Biochemist: The target is a CheW-like domain-containing protein, with this sequence: MDRELIFSVGELLCALPLGDVVETIRPLPVQAVADSADALLGVAVIRGQAVPVLDTARLLGVPAPPAERFITTRAAVAFATGPVLGVRDVASGAALPLTPALGAGAARVVTAVGVLDARPLLFVRSDGGVHVAAA

The starting minibinder is: MLTPEEREERRVERLLPILVEELREVYREMKRRGVEDERLEAIFIALVFVFLPENGVFLYIGKVEELGRELFEEVKREEEQ

Structural biologist: All structures and outcomes here are computed predictions, so experiments might show something different.

Biochemist: How do the binder replacements Ala46 to Gly and Phe58 to Tyr affect the bound state?

Structural biologist: It is predicted to be stabilised, and both are kept. In the binder's second helix, Ala46 rests against target Val113 and Pro120, whereas Gly only grazes them and Leu122. In the binder's loop, Phe58 has no lasting partner, but Tyr reaches target Gly61. Binder Ile43 also gains target Leu96. Either replacement could be responsible.

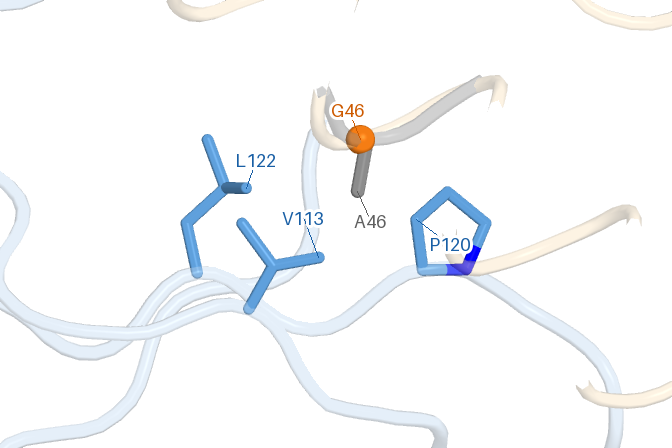
Binder Ala46 to Gly, with the old residue in gray, the new in orange, and target Val113, Pro120 and Leu122 in blue. In every panel, a dashed line is a polar contact in that particular model; a bond that most other predictions lack is treated as absent in the text.

Biochemist: If the binder also carries Pro53 to Phe and Glu54 to Asp, does binding get stronger?

Structural biologist: Yes, it is predicted to, so both carry forward. Pro53 touches only target Gly61, while the Phe ring also covers Leu59, Leu60 and Ala106. Glu54 has a salt bridge to target Arg108; the shorter Asp instead lies against Gly103 and hydrogen-bonds to the backbone of Gly105 and Ala106. The added hydrophobic burial plausibly helps, though this variant cannot separate the two effects.

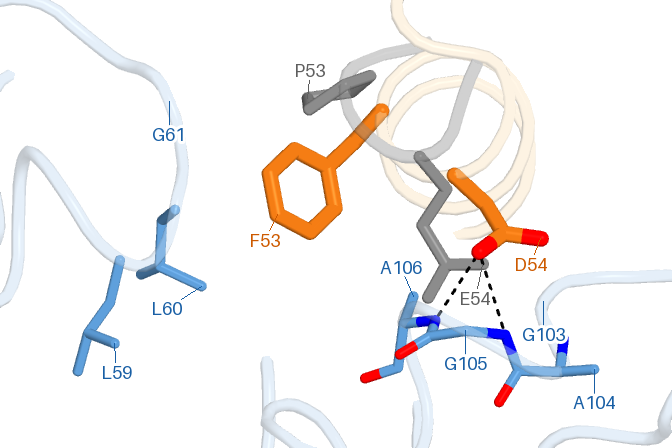
Binder Pro53 to Phe and Glu54 to Asp, with target Leu59 through Gly61 and Gly103 through Ala106.

Biochemist: Is it correct that the Ile43 to Leu variant outperforms the best design so far?

Structural biologist: It is, in predicted binding, and Leu stays. Ile43 skims target Ala94, Leu96, Val113 and Gly114, whereas Leu settles onto Val113. Branching farther from the backbone seems to suit this target strand, even though binder Arg39 and Leu47 lose their respective contacts with target Val115 and Leu102.

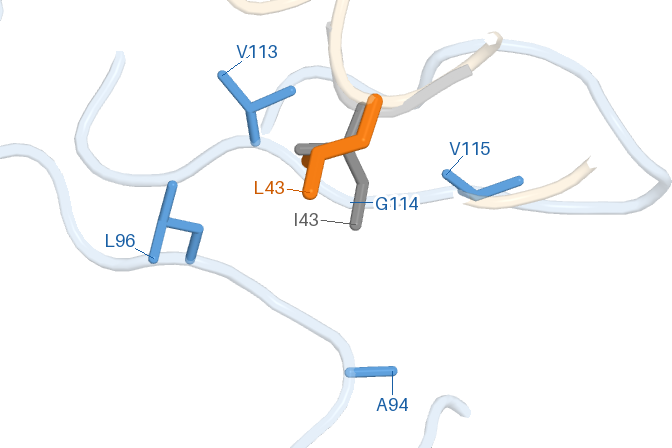
Binder Ile43 to Leu, with target Ala94, Leu96, Val113, Gly114 and Val115.

Biochemist: Would Glu22 to Leu with Ile61 to Arg be worth keeping?

Structural biologist: No, predicted binding declines. In the binder's first helix, Leu22 keeps target Ala101 but loses Leu102. In the third, Ile61 touches target Glu11; Arg adds a hydrogen bond to that residue's backbone but brings its positive charge near target Arg119. Repulsion, lost packing or both may be the cost.

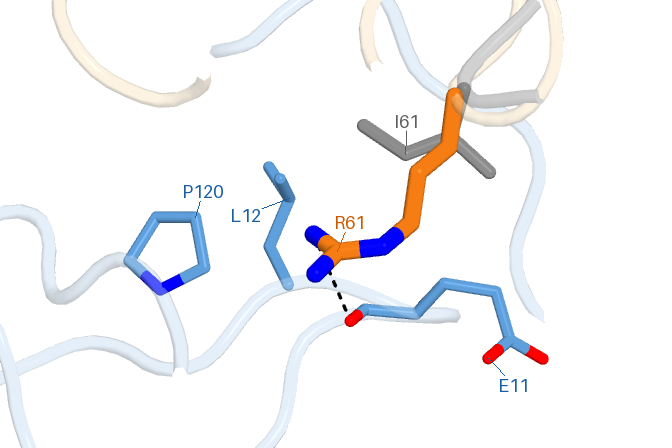
Binder Ile61 to Arg, with target Glu11, Leu12 and Pro120.

Biochemist: How would you characterise the impact of Arg39 to Trp and Ile61 to Tyr on the bound state?

Structural biologist: Its computed stability is about the same, so neither is adopted. Arg39 only brushes target Ala94 and Val115, while Trp lies against Arg119 and Pro120. Tyr61 leaves target Glu11 to hydrogen-bond with the backbone of Gly61. The binder sits differently overall, apparently exchanging one set of contacts for a comparable one.

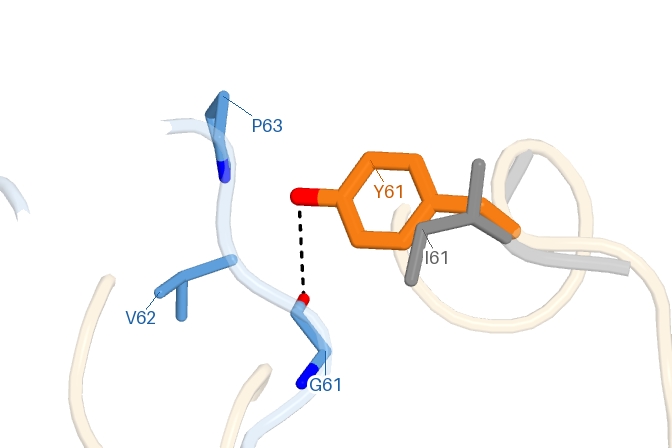
Binder Ile61 to Tyr, with target Gly61, Val62 and Pro63, and the old binder overlaid on the new pose.

Biochemist: If the binder carries Ile61 to Met alone, does it bind more strongly?

Structural biologist: Yes, according to the prediction, and Met is kept. It retains the contact with target Glu11 and adds Leu12, probably because a flexible, unbranched chain can reach that hydrophobic neighbour. Binder Leu43 also gains target Val115, although binder Glu65 comes near the similarly charged target Glu11.

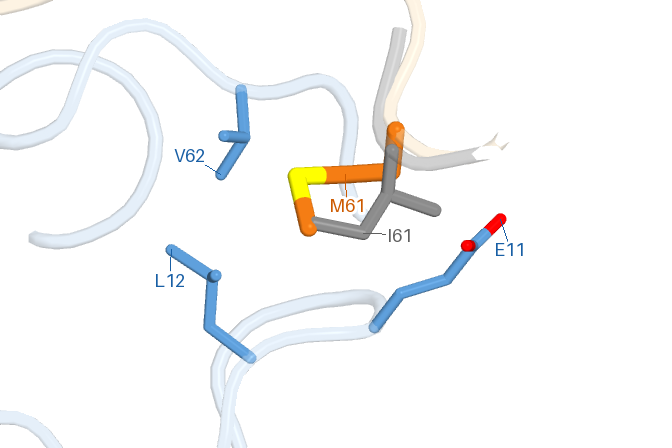
Binder Ile61 to Met, with target Glu11, Leu12 and Val62.

Biochemist: Does the Asp54 to Val variant outperform the best design so far?

Structural biologist: No, it is predicted to bind far worse, so Asp remains. Both residues touch target Gly103, and Val adds Ala107. However, its side chain cannot hydrogen-bond to the target backbone, and its branching is unfavourable in a helix. Those are likely reasons, since the packing alone does not explain so large a drop.

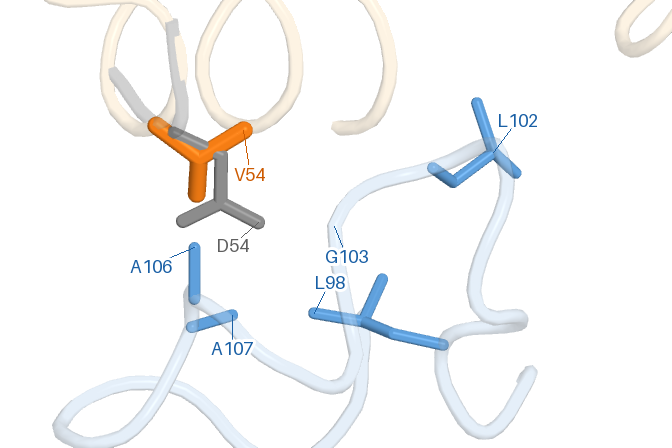
Binder Asp54 to Val, with target Leu98, Leu102, Gly103, Ala106 and Ala107.

Biochemist: Is Leu16 to Lys worth adopting for binding purposes?

Structural biologist: Yes, modelled binding improves, and it carries forward. Neither residue at this first-helix position makes lasting contact with the target. A hydrogen bond appears elsewhere, between binder Arg33 and the backbone of target Gly93, but the contacts offer no direct explanation for the benefit of Lys.

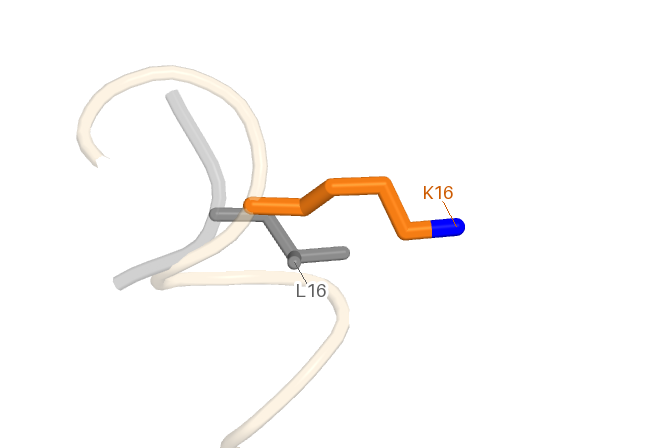
Binder Leu16 to Lys, with no target residue near enough to draw.

Biochemist: What does Ala42 to Ile do to the bound state?

Structural biologist: It is greatly destabilised in the prediction, so Ala stays. Ala42 nestles against target Val115, Ala118 and Arg119. With Ile, the binder adopts another orientation, and that position meets target Glu11 and Leu12 instead. I infer that the original site has little room beyond a methyl group.

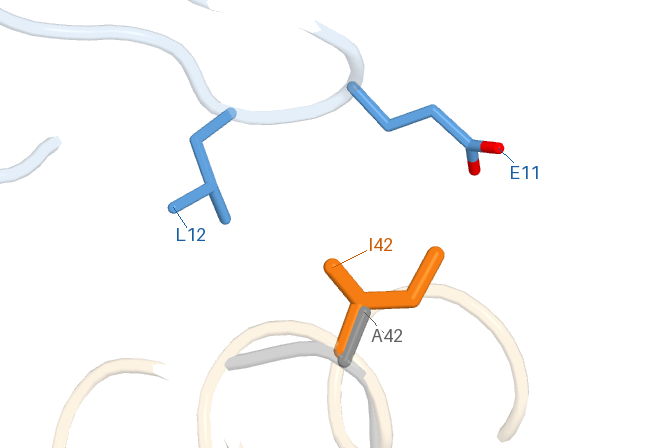
Binder Ala42 to Ile, with target Glu11 and Leu12, and the old binder overlaid on the new pose.

Biochemist: Would Ile45 to Ser make binding stronger?

Structural biologist: No, binding is expected to weaken, and Ile is retained. Ile45 leans on the nonpolar ring of target Pro120, while the small, polar Ser merely grazes Gly61. Binder Phe53, Asp54 and Tyr58 also lose target Leu59, Ala106 and Gly61, respectively, suggesting that Ile45 helps seat the whole helix.

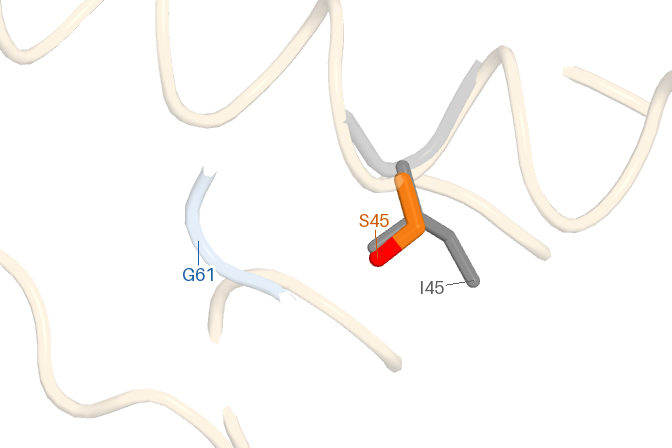
Binder Ile45 to Ser, with target Gly61, and the old binder overlaid on the new pose.

Biochemist: Is it fair to say that the Arg39 to Lys variant beats the best design so far?

Structural biologist: No, predicted binding is on par, and Arg stays. Both lie against target Val115, which presumably meets the hydrocarbon stretch that these long, positively charged side chains share.

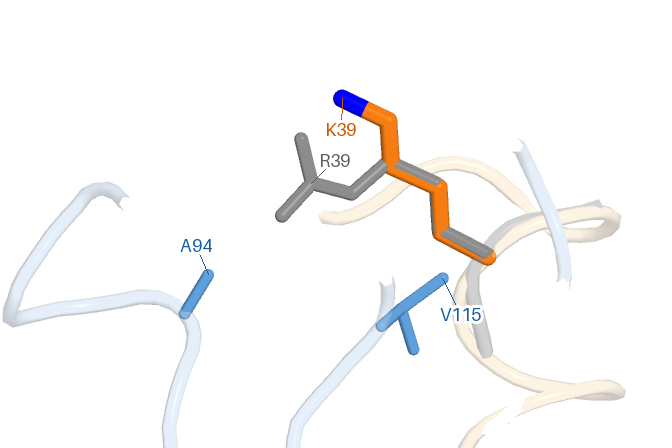
Binder Arg39 to Lys, with target Ala94 and Val115.

Biochemist: Would Val26 to Met with Leu43 to Thr be worth keeping?

Structural biologist: No, computed binding declines sharply. Met26 keeps target Leu96 and adds Leu102, but Thr43 gives up target Val113 and Gly114 for Leu96. Binder Glu38 and Ala42 both lose target Ala118, and Ala42 also loses Arg119. A smaller, more polar residue at 43 may unseat this end of the helix, though Met26 could share the blame.

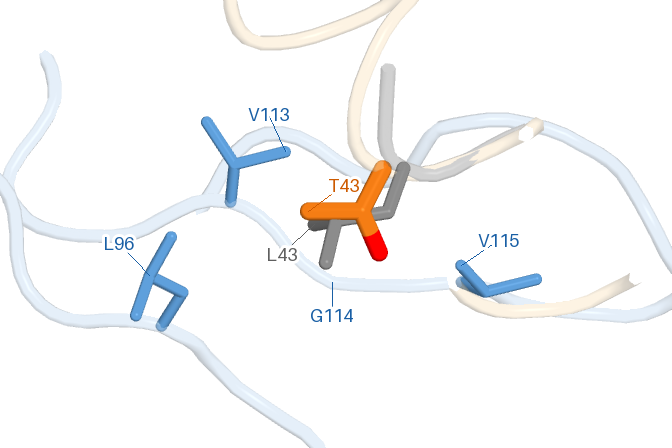
Binder Leu43 to Thr, with target Leu96, Val113, Gly114 and Val115.

Biochemist: How does the bound state respond to Arg33 to Tyr and Gly46 to Ile?

Structural biologist: It is predicted to be destabilised, so both are dropped. Tyr33 trades a hydrogen bond to the backbone of target Gly93 for contact with Val115. Gly46 sits lightly over target Val113, Pro120 and Leu122, whereas Ile meets Leu12 and Val62 in a rearranged complex. Bulk at 46 may force that shift, but its effect is not isolated.

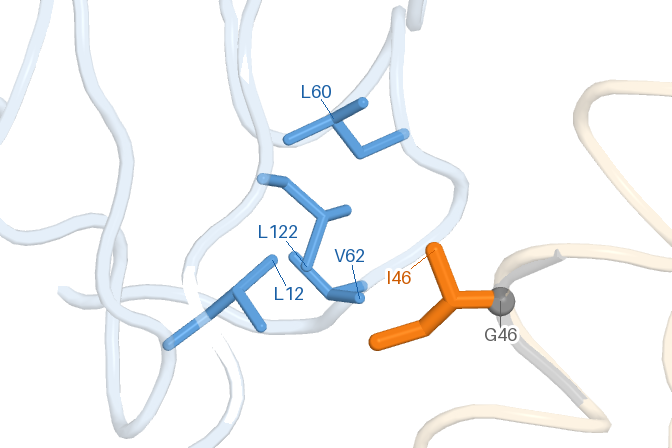
Binder Gly46 to Ile, with target Leu12, Leu60, Val62 and Leu122, and the old binder overlaid on the new pose.

Biochemist: With Met30 to Tyr and Gly46 to Val, does binding get stronger?

Structural biologist: No, it is predicted to be much weaker, and neither is kept. Binder position 30 hardly reaches target Leu96 either way. Val46 presses on target Val113, Pro120 and Leu122, but binder Val26, Arg33 and Leu43 lose target Leu96, Gly93 and Val113, respectively. Val may act as a wedge, gaining local contact while lifting other residues away, although Tyr30 could also contribute.

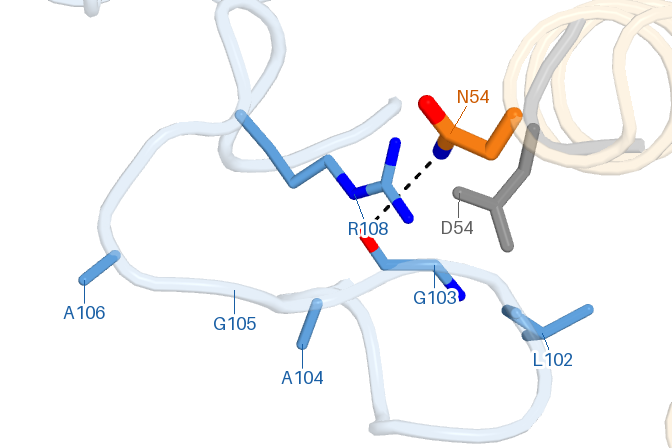
Binder Asp54 to Asn, with target Leu102 through Ala106 and Arg108.

Biochemist: Does the Asp54 to Asn variant outperform the best design so far?

Structural biologist: No, the two are comparable in predicted binding, so Asp stays. Asp54 hydrogen-bonds to the backbone of target Gly105 and Ala106; Asn bonds to that of Gly103 instead and touches Arg108. A negative charge therefore seems unnecessary here.

Biochemist: Would Leu52 to Phe with Asp54 to Glu be worth adopting?

Structural biologist: Not especially; modelled binding barely changes, and neither is kept. Binder position 52 has no persistent target contact either way. Glu54 keeps target Gly103 but loses the hydrogen bonds to Gly105 and Ala106, so those particular bonds appear dispensable. That hints that Phe53 drives the earlier gain from its pairing with Asp54.

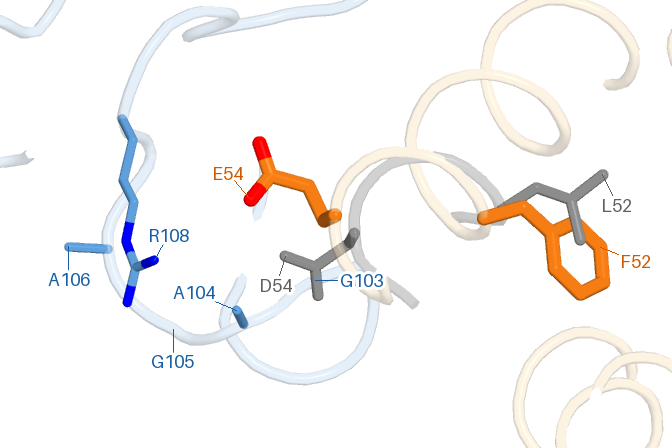
Binder Leu52 to Phe and Asp54 to Glu, with target Gly103 through Ala106 and Arg108.



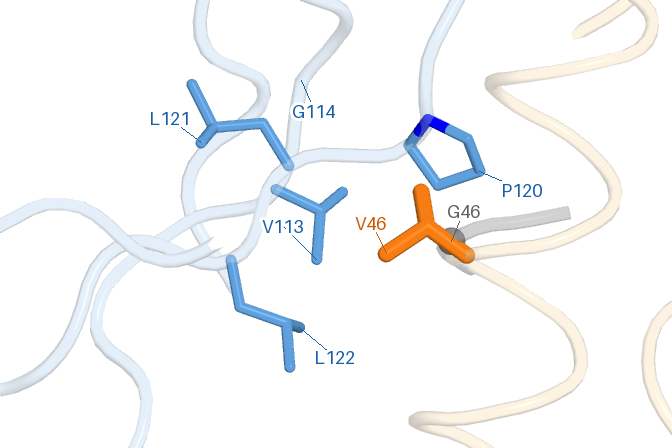
Binder Gly46 to Val, with target Val113, Gly114, Pro120, Leu121 and Leu122.

Biochemist: How would you characterise the impact of Phe51 to Ile and Asp54 to Pro?

Structural biologist: The modelled bound state is destabilised, so both are set aside. Ile51 contacts target Leu102 more firmly than Phe does, but Pro54 loses the hold on target Gly103, Gly105 and Ala106. Binder Glu22 also leaves target Ala101 and Leu102, and binder Phe53 leaves target Leu59. Proline has no polar side chain and may distort the helix, though Ile51 cannot be cleared.

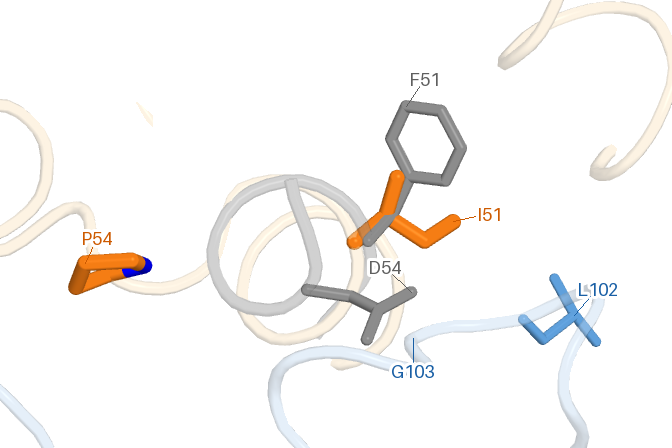
Binder Phe51 to Ile and Asp54 to Pro, with target Leu102 and Gly103, and the old binder overlaid on the new pose.

Biochemist: If the binder carries Asn55 to Arg and Glu73 to Arg, does binding strengthen?

Structural biologist: Yes, it is predicted to, and both are kept. Asn55 has no stable target partner, whereas the longer Arg hydrogen-bonds to the backbone of target Ala101. Binder position 73 makes no lasting contact either way, and binder Arg33 loses its bond to target Gly93. The new bond is a plausible cause, but an indirect effect of Arg73 remains possible.

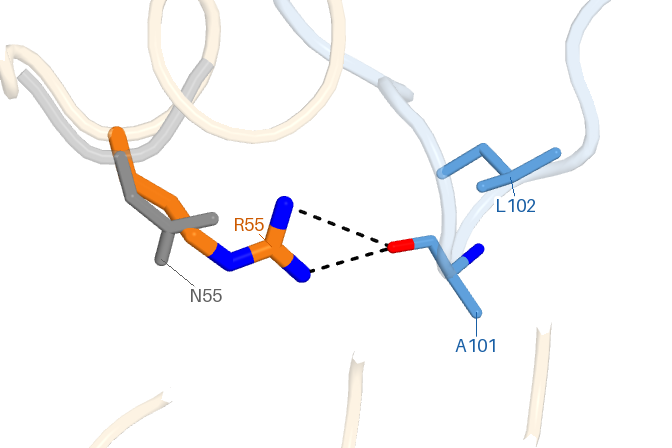
Binder Asn55 to Arg, with target Ala101 and Leu102.

Biochemist: Is it correct that the Glu38 to Thr variant outperforms the best design so far?

Structural biologist: No, predicted binding is on par, so Glu remains. Glu38 rests on target Ala118, which the shorter Thr scarcely reaches. That contact seems to contribute little.

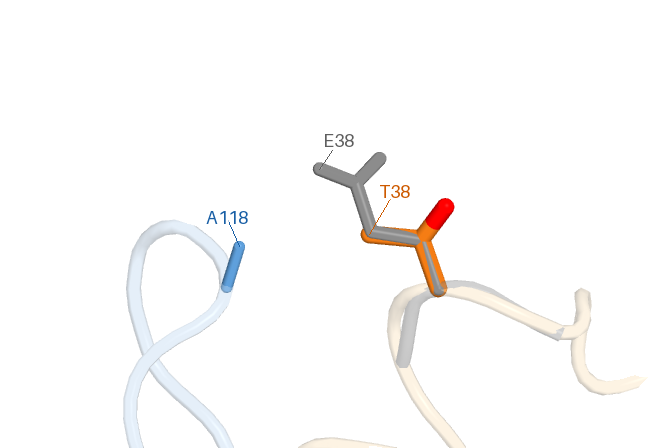
Binder Glu38 to Thr, with target Ala118.

Biochemist: Which design is best overall?

Structural biologist: It carries Lys16, Leu43, Gly46, Phe53, Asp54, Arg55, Tyr58, Met61 and Arg73. It is predicted to bind far better than the starting design, and its interface is modelled with confidence. Its sequence is: MLTPEEREERRVERLKPILVEELREVYREMKRRGVEDERLEALFIGLVFVFLFDRGVYLYMGKVEELGRELFREVKREEEQ

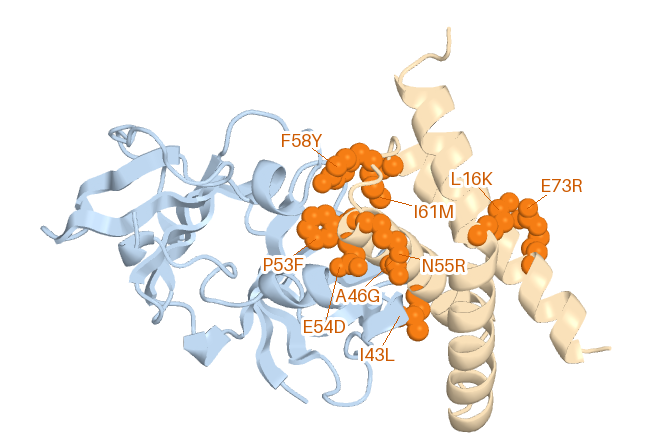
The final complex, with the target pale blue, the binder pale orange, and side chains that differ from the start as orange spheres.

Biochemist: What does this target want from a binder?

Structural biologist: The predictions favor a largely hydrophobic face on the binder's second helix. Binder Leu43, Leu47 and Val50 gather around target Val113, binder Ile45 covers target Pro120, and binder Phe49 meets target Leu12, Val62 and Leu122. Farther along, binder Phe51 meets target Leu102, and binder Phe53 covers target Leu59, Leu60 and Ala106. Among these larger residues, small ones at binder positions 42 and 46, Ala and Gly, appear to let the helix sit close.

Around that core, they favor a polar residue at binder position 54, such as Asp, Asn or Glu, and a flexible hydrophobic Met at 61. Binder Arg55 and Tyr58 add contacts, though neither is assessed alone, while positions 38 and 39 tolerate some change. The clearest things to avoid in the binder are a bulky Ile at 42, a small polar Ser at 45 and Val at 54. Paired replacements also argue, less directly, against branched residues at 46, Thr at 43, Pro at 54 and Arg at 61.